# Mutating an antibody against a Burkholderiales copper-binding protein

The target was a copper-binding protein from Burkholderiales: MTEDLAEGEIRRIDASTGRVTIRHGVIKSLDMPPMTMVFHAAEPGLLSGLKVGDKVRFAAEQQQGKFIVTRIVSMP

The starting antibody Fv had a heavy chain (HC) and a light chain (LC), each numbered sequentially: VH: EVQLVESGGGLVQPGGSLRLSCAASGFTISDYPIHWVRQAPGKGLEWVAEFLPDDDVAYYADSVKGRFTISADTSKNTAYLQMNSLRAEDTAVYYCAREFSFELGGIIQSALDYWGQGTLVTVSS VL: DIQMTQSPSSLSASVGDRVTITCRASQSISGNLAWYQQKPGKAPKLLIYSASRLQSGVPSRFSGSRSGTDFTLTISSLQPEDFATYYCQQSAADPWTFGQGTKVEIK

Computed backbone of the complex, before any changes:
């Protein structure tokens, strides 16, 4: 189990397609510098309760050429 | 015929306040992030703030955070920059600009495609 | 903050010359770089976005390229109307930052 979550801020949510755009810091698991990326939610409902402007911590993977958010939580 | 027109600049004393307007035409302001960029006389460009009018979410450069506030009136298709506690170093031409963005390989690419002609703010005794 | 370092600070060239301006990012910005032209007393105008994509209405003598964190703006045959200051800008990370500018003067 890794505890190394990335940090970011929600720029857009498209709940109908399960996509979220995050302006993020470093994502160590992907060797990814800060940028703004589109992620696909790994499960239905993962994005529930999030809104544009929320600061978040999240885990991400790359699968079949897509970036997947597997865990995402709001930061206080 | 996308246009942005800034207004409200002028001479103000240190510690004073001023409100700039950015009137948009040829597009709906709530559909695009709006940025403020300033340029001190004889100097380069400095990013000041970004505003997402549809979401009422704003981001500010550290140099202005706590002193400047963005708002919008979508019925007038206009964004505003409220500048408080002004300092001499805030003297600049202030531009508003529209952001466009697109996805390339899962990564958002962005730029400022339309700019207003700017409005001069002078902070001086 | 990502620092954008332009060079040269200024240059003089003749009409018809090939002009190159470089911009280096202090970290990876994944091609998220724009070039702007600014004439005296005027607002900046977008020339190139996403490192190499030409904005609509911009003459084809302008082009952009990338090698890692090094970016180049090229004017293949300088015209009298190209006298201006050019800025690069990264939009990869907060805060967005500009290079310090390159002034191009035509003899």
């Amino acid at each position: 189990m890794t505890e190394d979550l990335a940090e970011g801020e929600i720029r857009r949510i498209d709940a109908s397609t399960g996509r979220v755009t995050i302006r993020h810091g470093v994502i160590k698991s992907l060797d990814m510098p800060p940028m703004t990326m589109v992620f696909h939610a790994a499960e239905p409902g993962l994005l529930s309760g999030l809104k544009v402007g929320d600061k978040v911590r999240f885990a991400a993977e790359q699968q079949q050429g897509k970036f997947i958010v597997t865990r995402i939580v709001s930061m206080p | 015929e996308v246009q942005l027109v800034e207004s409200g600049g002028g001479l103000v004393q240190p510690g004073g306040s001023l409100r700039l307007s950015c009137a948009a035409s040829g597009f709906t302001i709530s559909d695009y992030p709006i940025h403020w960029v300033r340029q001190a006389p004889g100097k380069g460009l400095e990013w000041v703030a970004e505003f997402l009018p549809d979401d009422d979410v704003a981001y500010y450069a550290d140099s202005v955070k706590g002193r400047f506030t963005i708002s919008a009136d979508t019925s007038k298709n206009t964004a505003y920059l409220q500048m408080n506690s002004l300092r001499a170093e805030d003297t600049a031409v202030y531009y508003c600009a529209r952001e466009f963005s697109f996805e390339l390989g899962g990564i958002i690419q962005s730029a400022l495609d339309y700019w207003g002609q700017g409005t001069l703010v002078t902070v001086s005794s | 903050d990502i620092q954008m370092t332009q060079s040269p600070s200024s240059l003089s060239a003749s009409v018809g010359d090939r002009v190159t301006i470089t911009c280096r990012a202090s970290q990876s910005i994944s091609g998220n770089l724009a070039w702007y032209q600014q004439k005296p007393g005027k607002a900046p105008k977008l020339l190139i976005y996403s490192a190499s994509r030409l904005q609509s209405g911009v003459p084809s003598r302008f082009s952009g390229s990338r090698s890692g964190t090094d970016f180049t703006l090229t004017i293949s045959s300088l015209q009298p109307e190209d006298f201006a200051t050019y800025y690069c800008q990264q939009s990869a990370a907060d805060p967005w930052t500009f290079g310090q500018g390159t002034k191009v003067e035509i003899k």

All structures and outcomes here were predicted computationally, and none has been tested by experiment.

## LC Ala92Phe

LC Ala92Phe was predicted to impair binding severely. The alanine, in CDR-L3, had only grazed target Pro34, Met35 and Thr36, and with phenylalanine the antibody could not be placed confidently. There may have been too little room for an aromatic ring.

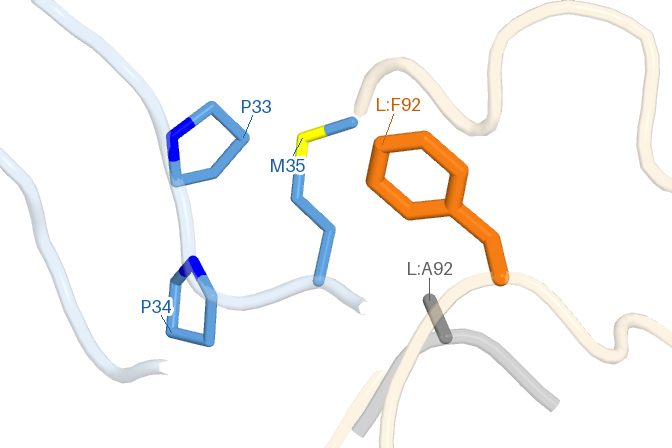
LC Ala92Phe, with the old side chain in gray, the new one in orange, and target Pro33, Pro34 and Met35 in blue. Each close-up shows one of several predicted models, with close polar atoms joined by dashes; the text counts only contacts that most of the models share.

## HC Ile108Ser

HC Ile108Ser greatly impaired predicted binding. This CDR-H3 isoleucine had rested against target Thr21, Thr36 and Val38, sharing a backbone hydrogen bond with Thr36. Serine gave no reliable complex, probably because its small, polar side chain could not cover that patch of strands.

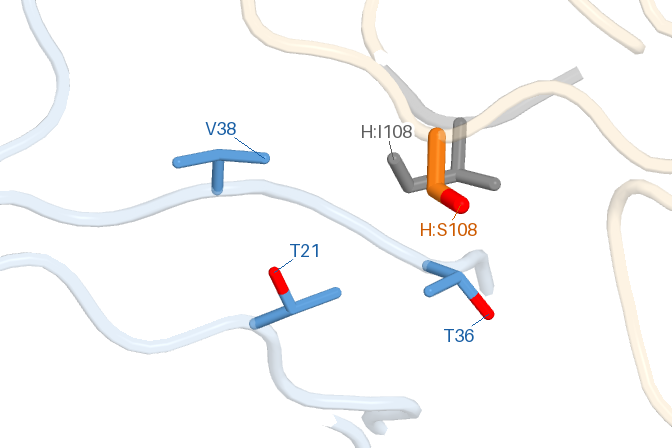
HC Ile108Ser beside target Thr21, Thr36 and Val38.

## HC Tyr59Leu and HC Glu103Tyr

Together, HC Tyr59Leu and HC Glu103Tyr were predicted to impair binding sharply. HC Tyr59 had leaned on target Glu9 and hydrogen-bonded to it, while HC Glu103 had lain against target Val38. The mutant's placement was uncertain, and either mutation could have been responsible.

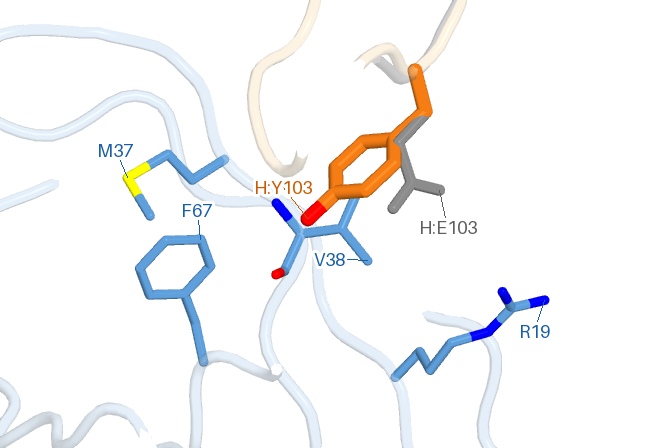
HC Glu103Tyr, overlaid on the earlier design's pose, near target Arg19, Met37, Val38 and Phe67.

## LC Ser30Ala and LC Asp94Asn

LC Ser30Ala with LC Asp94Asn was predicted to improve binding, and this mutant became the baseline. LC Ala30 brushed target Pro33 as well as Met35. LC Asn94 stayed against target Arg23 but gave up the aspartate's salt bridge, and HC Ile108 lost its packing against target Thr21. Removing a negative charge near target Glu9 may have outweighed those losses, though neither mutation was tested alone.

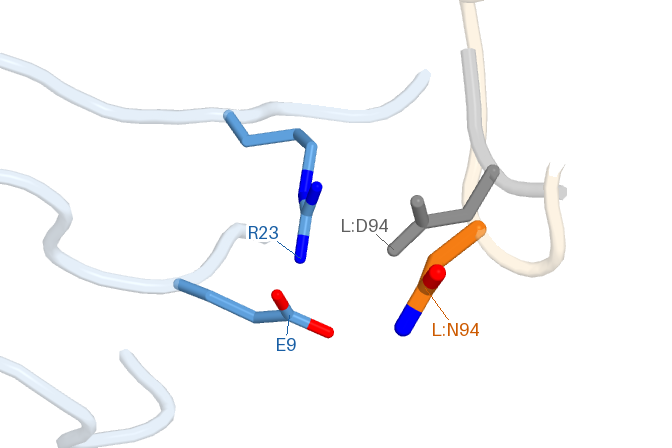
LC Asp94Asn with target Glu9 and Arg23.

## HC Gly106Leu and LC Ala93Tyr

Combining HC Gly106Leu and LC Ala93Tyr impaired predicted binding. HC Leu106 kept glycine's backbone hydrogen bond to target Val38 and added packing against Val38 and Phe67. LC Tyr93 reached target Arg23, His24, Gly25 and Pro34, where alanine had only skimmed Pro34. However, HC Glu103 came off target Val38, and LC Asn94 traded its packing against target Arg23 for a hydrogen bond. The added bulk may have disturbed its neighbors.

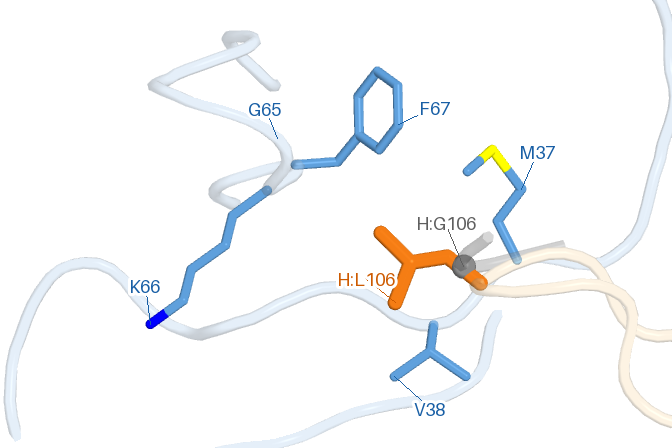
HC Gly106Leu among target Met37, Val38, Gly65, Lys66 and Phe67.

## HC Glu50Ile

Binding was predicted to be badly impaired by HC Glu50Ile. The glutamate, in CDR-H2, had formed salt bridges with target Arg11 and Arg23. Isoleucine offered those positive charges no partner, which likely explained why no dependable complex emerged.

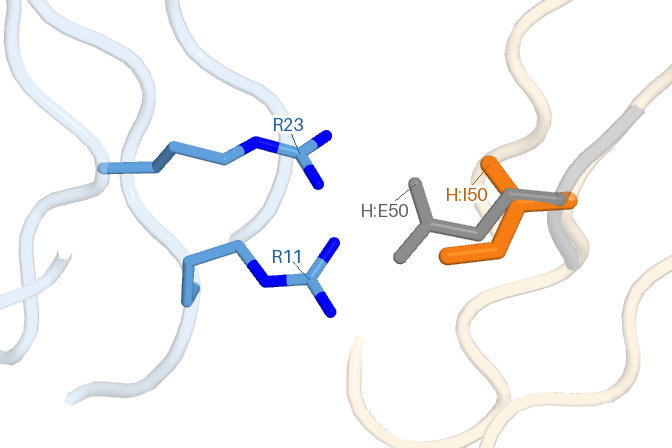
HC Glu50Ile, overlaid on the earlier design's pose, with target Arg11 and Arg23.

## HC Ile108Leu

HC Ile108Leu left predicted binding essentially unchanged and was not kept. Leucine preserved the packing and backbone hydrogen bond with target Thr36, but leaned on Arg11 instead of Val38. Elsewhere, HC Asp54 and Asp55 gained interactions with target Val52, and HC Tyr59 hydrogen-bonded to target Glu9. Alongside the serine result, this suggested that hydrophobic bulk mattered more here than exact shape.

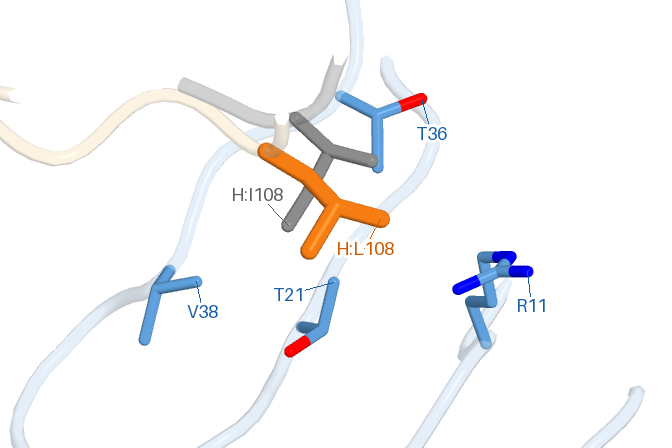
HC Ile108Leu with target Arg11, Thr21, Thr36 and Val38.

## HC Asp55Asn and HC Gly105Glu

HC Asp55Asn plus HC Gly105Glu was predicted to make little difference to binding, so the baseline stood. HC Asn55 remained against target Val52 and added a hydrogen bond to its backbone, while HC position 105 still only grazed target Phe67. HC Asp54 also settled against target Val52, and HC Tyr59 hydrogen-bonded to target Glu9, without evident net benefit.

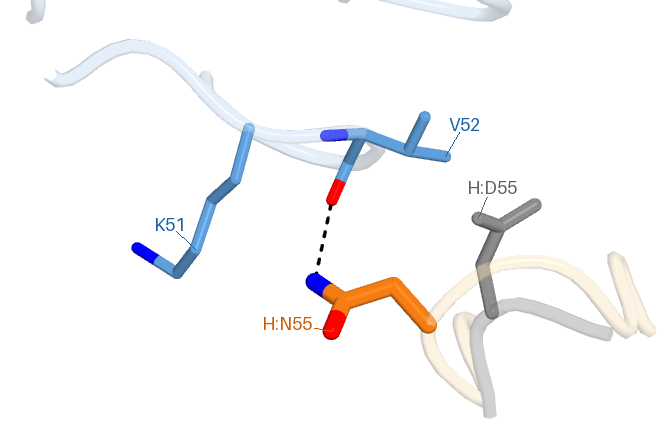
HC Asp55Asn next to target Lys51 and Val52.

## HC Asp54Lys and LC Ser91Thr

The pairing of HC Asp54Lys and LC Ser91Thr was predicted to improve binding, and both were carried forward. Neither position touched the target consistently before or after, so the contacts did not explain the gain. An indirect effect on overall charge or loop shape was possible.

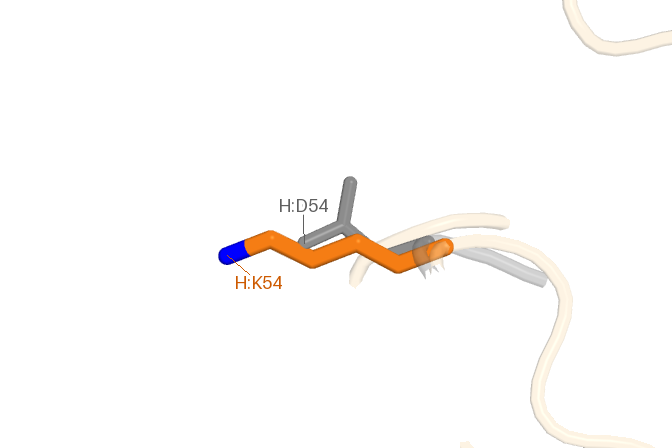
HC Asp54Lys, with no target residue near enough to be drawn.

## HC Gly105Leu and LC Ala30Gly

Predicted binding held about steady with HC Gly105Leu and LC Ala30Gly, and neither was adopted. Leucine, like glycine before it, merely brushed target Phe67. LC Gly30 kept a faint contact with target Pro33 and lost the one with Met35. Both positions appeared peripheral.

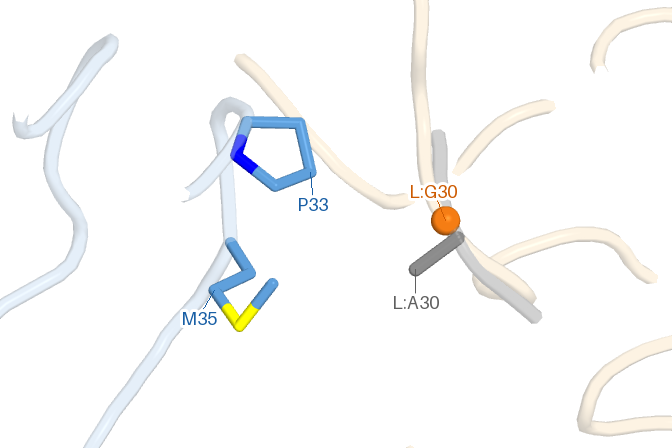
LC Ala30Gly near target Pro33 and Met35.

## HC Val57Thr and LC Asn94Asp

HC Val57Thr with the reversion LC Asn94Asp was predicted to impair binding heavily. Valine had sat snugly against target Val52 and Gly53, which the more polar threonine scarcely reached. LC Asp94 regained its salt bridge to target Arg23 but put a negative charge close to target Glu9. Repulsion there would fit the earlier gain with asparagine, although the lost packing could also have caused the drop.

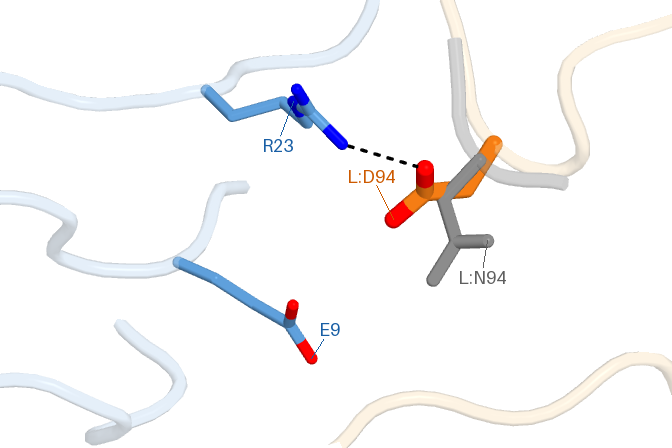
LC Asn94Asp with target Glu9 and Arg23.

## HC Leu52Ile and HC Tyr59His

The mutant carrying HC Leu52Ile and HC Tyr59His showed impaired binding in the prediction. Leucine had pressed against target Arg11, whereas isoleucine hardly met it, and HC Glu99 lost its salt bridge to the same arginine. HC His59 kept the packing against target Glu9 and added a hydrogen bond. A looser hold on target Arg11 was a plausible cause, but the mutations were not separated.

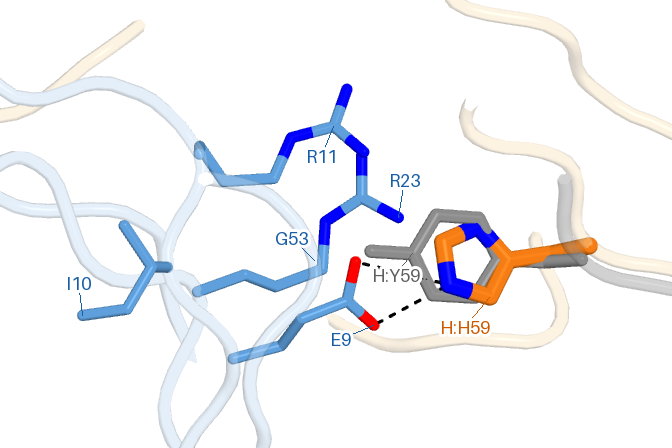
HC Tyr59His among target Glu9, Ile10, Arg11, Arg23 and Gly53.

## HC Leu52Val and LC Trp96Phe

A large impairment of binding was predicted for HC Leu52Val with LC Trp96Phe. The shorter valine made only glancing contact with target Arg11. LC Phe96 sat more closely against target Arg23 than tryptophan had, while LC Asn94 lost its packing there. Disruption around either arginine could have contributed.

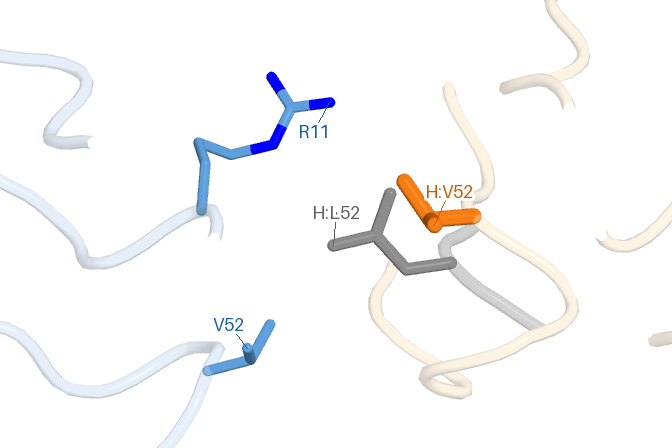
HC Leu52Val beside target Arg11 and Val52.

## HC Tyr59Phe

HC Tyr59Phe was predicted to be roughly neutral for binding, and the baseline kept its tyrosine. Both rings lay against target Glu9, suggesting that the hydroxyl added little.

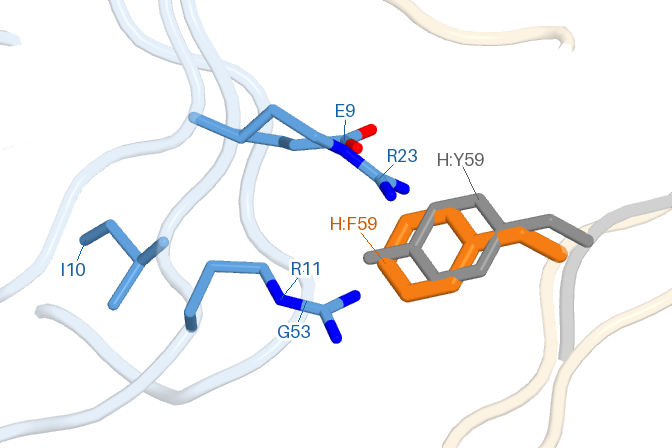
HC Tyr59Phe among target Glu9, Ile10, Arg11, Arg23 and Gly53.

## LC Asn32Lys

LC Asn32Lys had no appreciable effect on predicted binding and was set aside. The CDR-L1 asparagine had skimmed target Pro34 and Met35, and lysine lay more firmly against Met35. That contact may only have offset the cost of restraining a long, charged side chain.

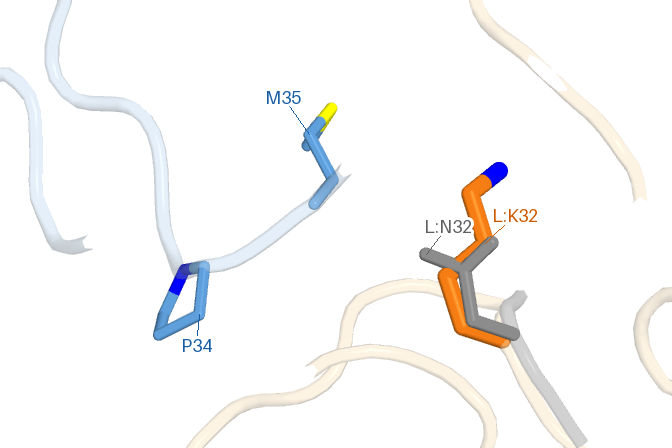
LC Asn32Lys near target Pro34 and Met35.

## HC Ser110Gln

On its own, HC Ser110Gln was predicted to improve binding, and it joined the baseline. The CDR-H3 serine had made no lasting contact with the target, while the longer glutamine just reached target Thr36. It may have filled a small gap, though so light a contact did not fully explain the gain.

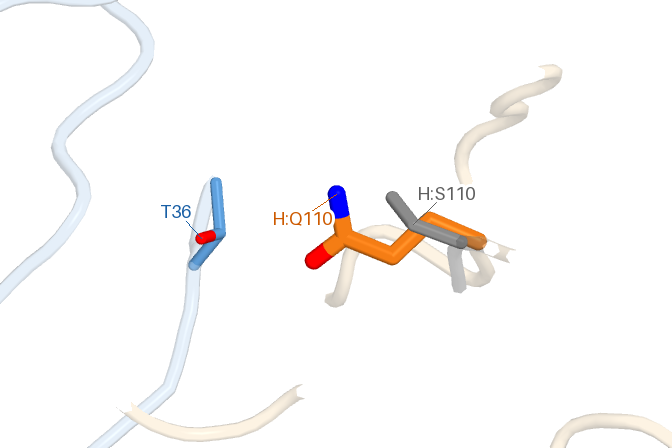
HC Ser110Gln with target Thr36.

## HC Leu52Gln and LC Ala30Val

HC Leu52Gln and LC Ala30Val together were predicted to impair binding drastically. Glutamine replaced leucine's close fit against target Arg11 with faint contacts to Arg11 and Val52. LC Val30 settled against target Pro33 but left Met35, and LC Asn94 gained a hydrogen bond to target Arg23. Every replacement of HC Leu52 had now loosened the contact with target Arg11 and fared poorly, though always with a second mutation present.

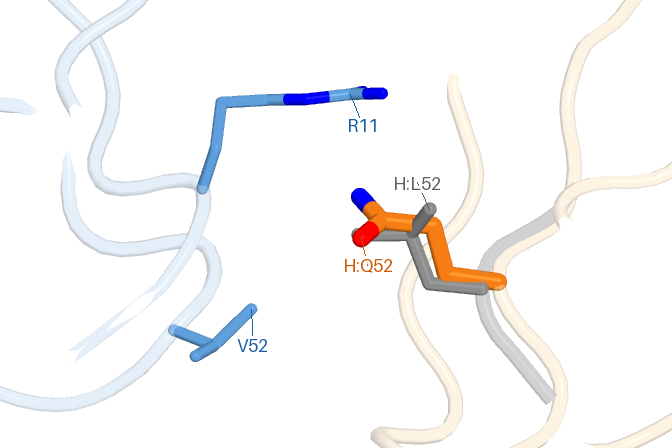
HC Leu52Gln beside target Arg11 and Val52.

## The resulting design

The best design overall carried HC Asp54Lys and Ser110Gln, with LC Ser30Ala, Ser91Thr and Asp94Asn: VH: EVQLVESGGGLVQPGGSLRLSCAASGFTISDYPIHWVRQAPGKGLEWVAEFLPKDDVAYYADSVKGRFTISADTSKNTAYLQMNSLRAEDTAVYYCAREFSFELGGIIQQALDYWGQGTLVTVSS VL: DIQMTQSPSSLSASVGDRVTITCRASQSIAGNLAWYQQKPGKAPKLLIYSASRLQSGVPSRFSGSRSGTDFTLTISSLQPEDFATYYCQQTAANPWTFGQGTKVEIK

Together, these mutations were predicted to improve binding greatly over the start. The interface was modelled with confidence and now included a salt bridge from HC Glu103 to target Arg19 and a backbone hydrogen bond between LC Ala92 and target Met35.

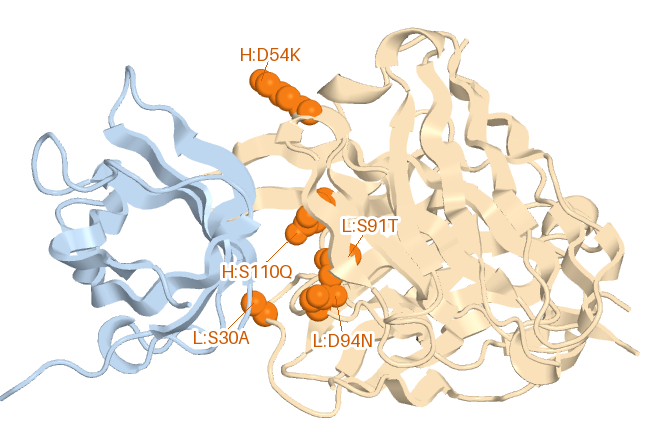
The whole final complex, with the target in pale blue, the antibody in pale orange, and side chains that differ from the start as orange spheres.

## What this target wanted from a binder

The predictions favored carefully placed acidic residues: HC Glu50 paired with target Arg11 and Arg23, HC Glu99 with Arg11, and HC Glu103 with Arg19. At LC position 94, close to target Glu9, paired mutations pointed toward neutral asparagine instead.

They also favored a hydrophobic isoleucine or leucine at HC position 108, within a CDR-H3 whose backbone hydrogen-bonded to target Thr36 and Val38. Glutamine beat serine at HC position 110, and either tyrosine or phenylalanine served at HC position 59. HC Leu52 against target Arg11 and HC Val57 against target Val52 and Gly53 looked worth preserving, on the evidence of double mutants.

The clearest things to avoid were a hydrophobic replacement for HC Glu50, a small polar residue at HC position 108, and a bulky ring at LC position 92. Extra contacts alone were a poor guide, and the predictions generally favored keeping the fit around the target's arginines and strands intact.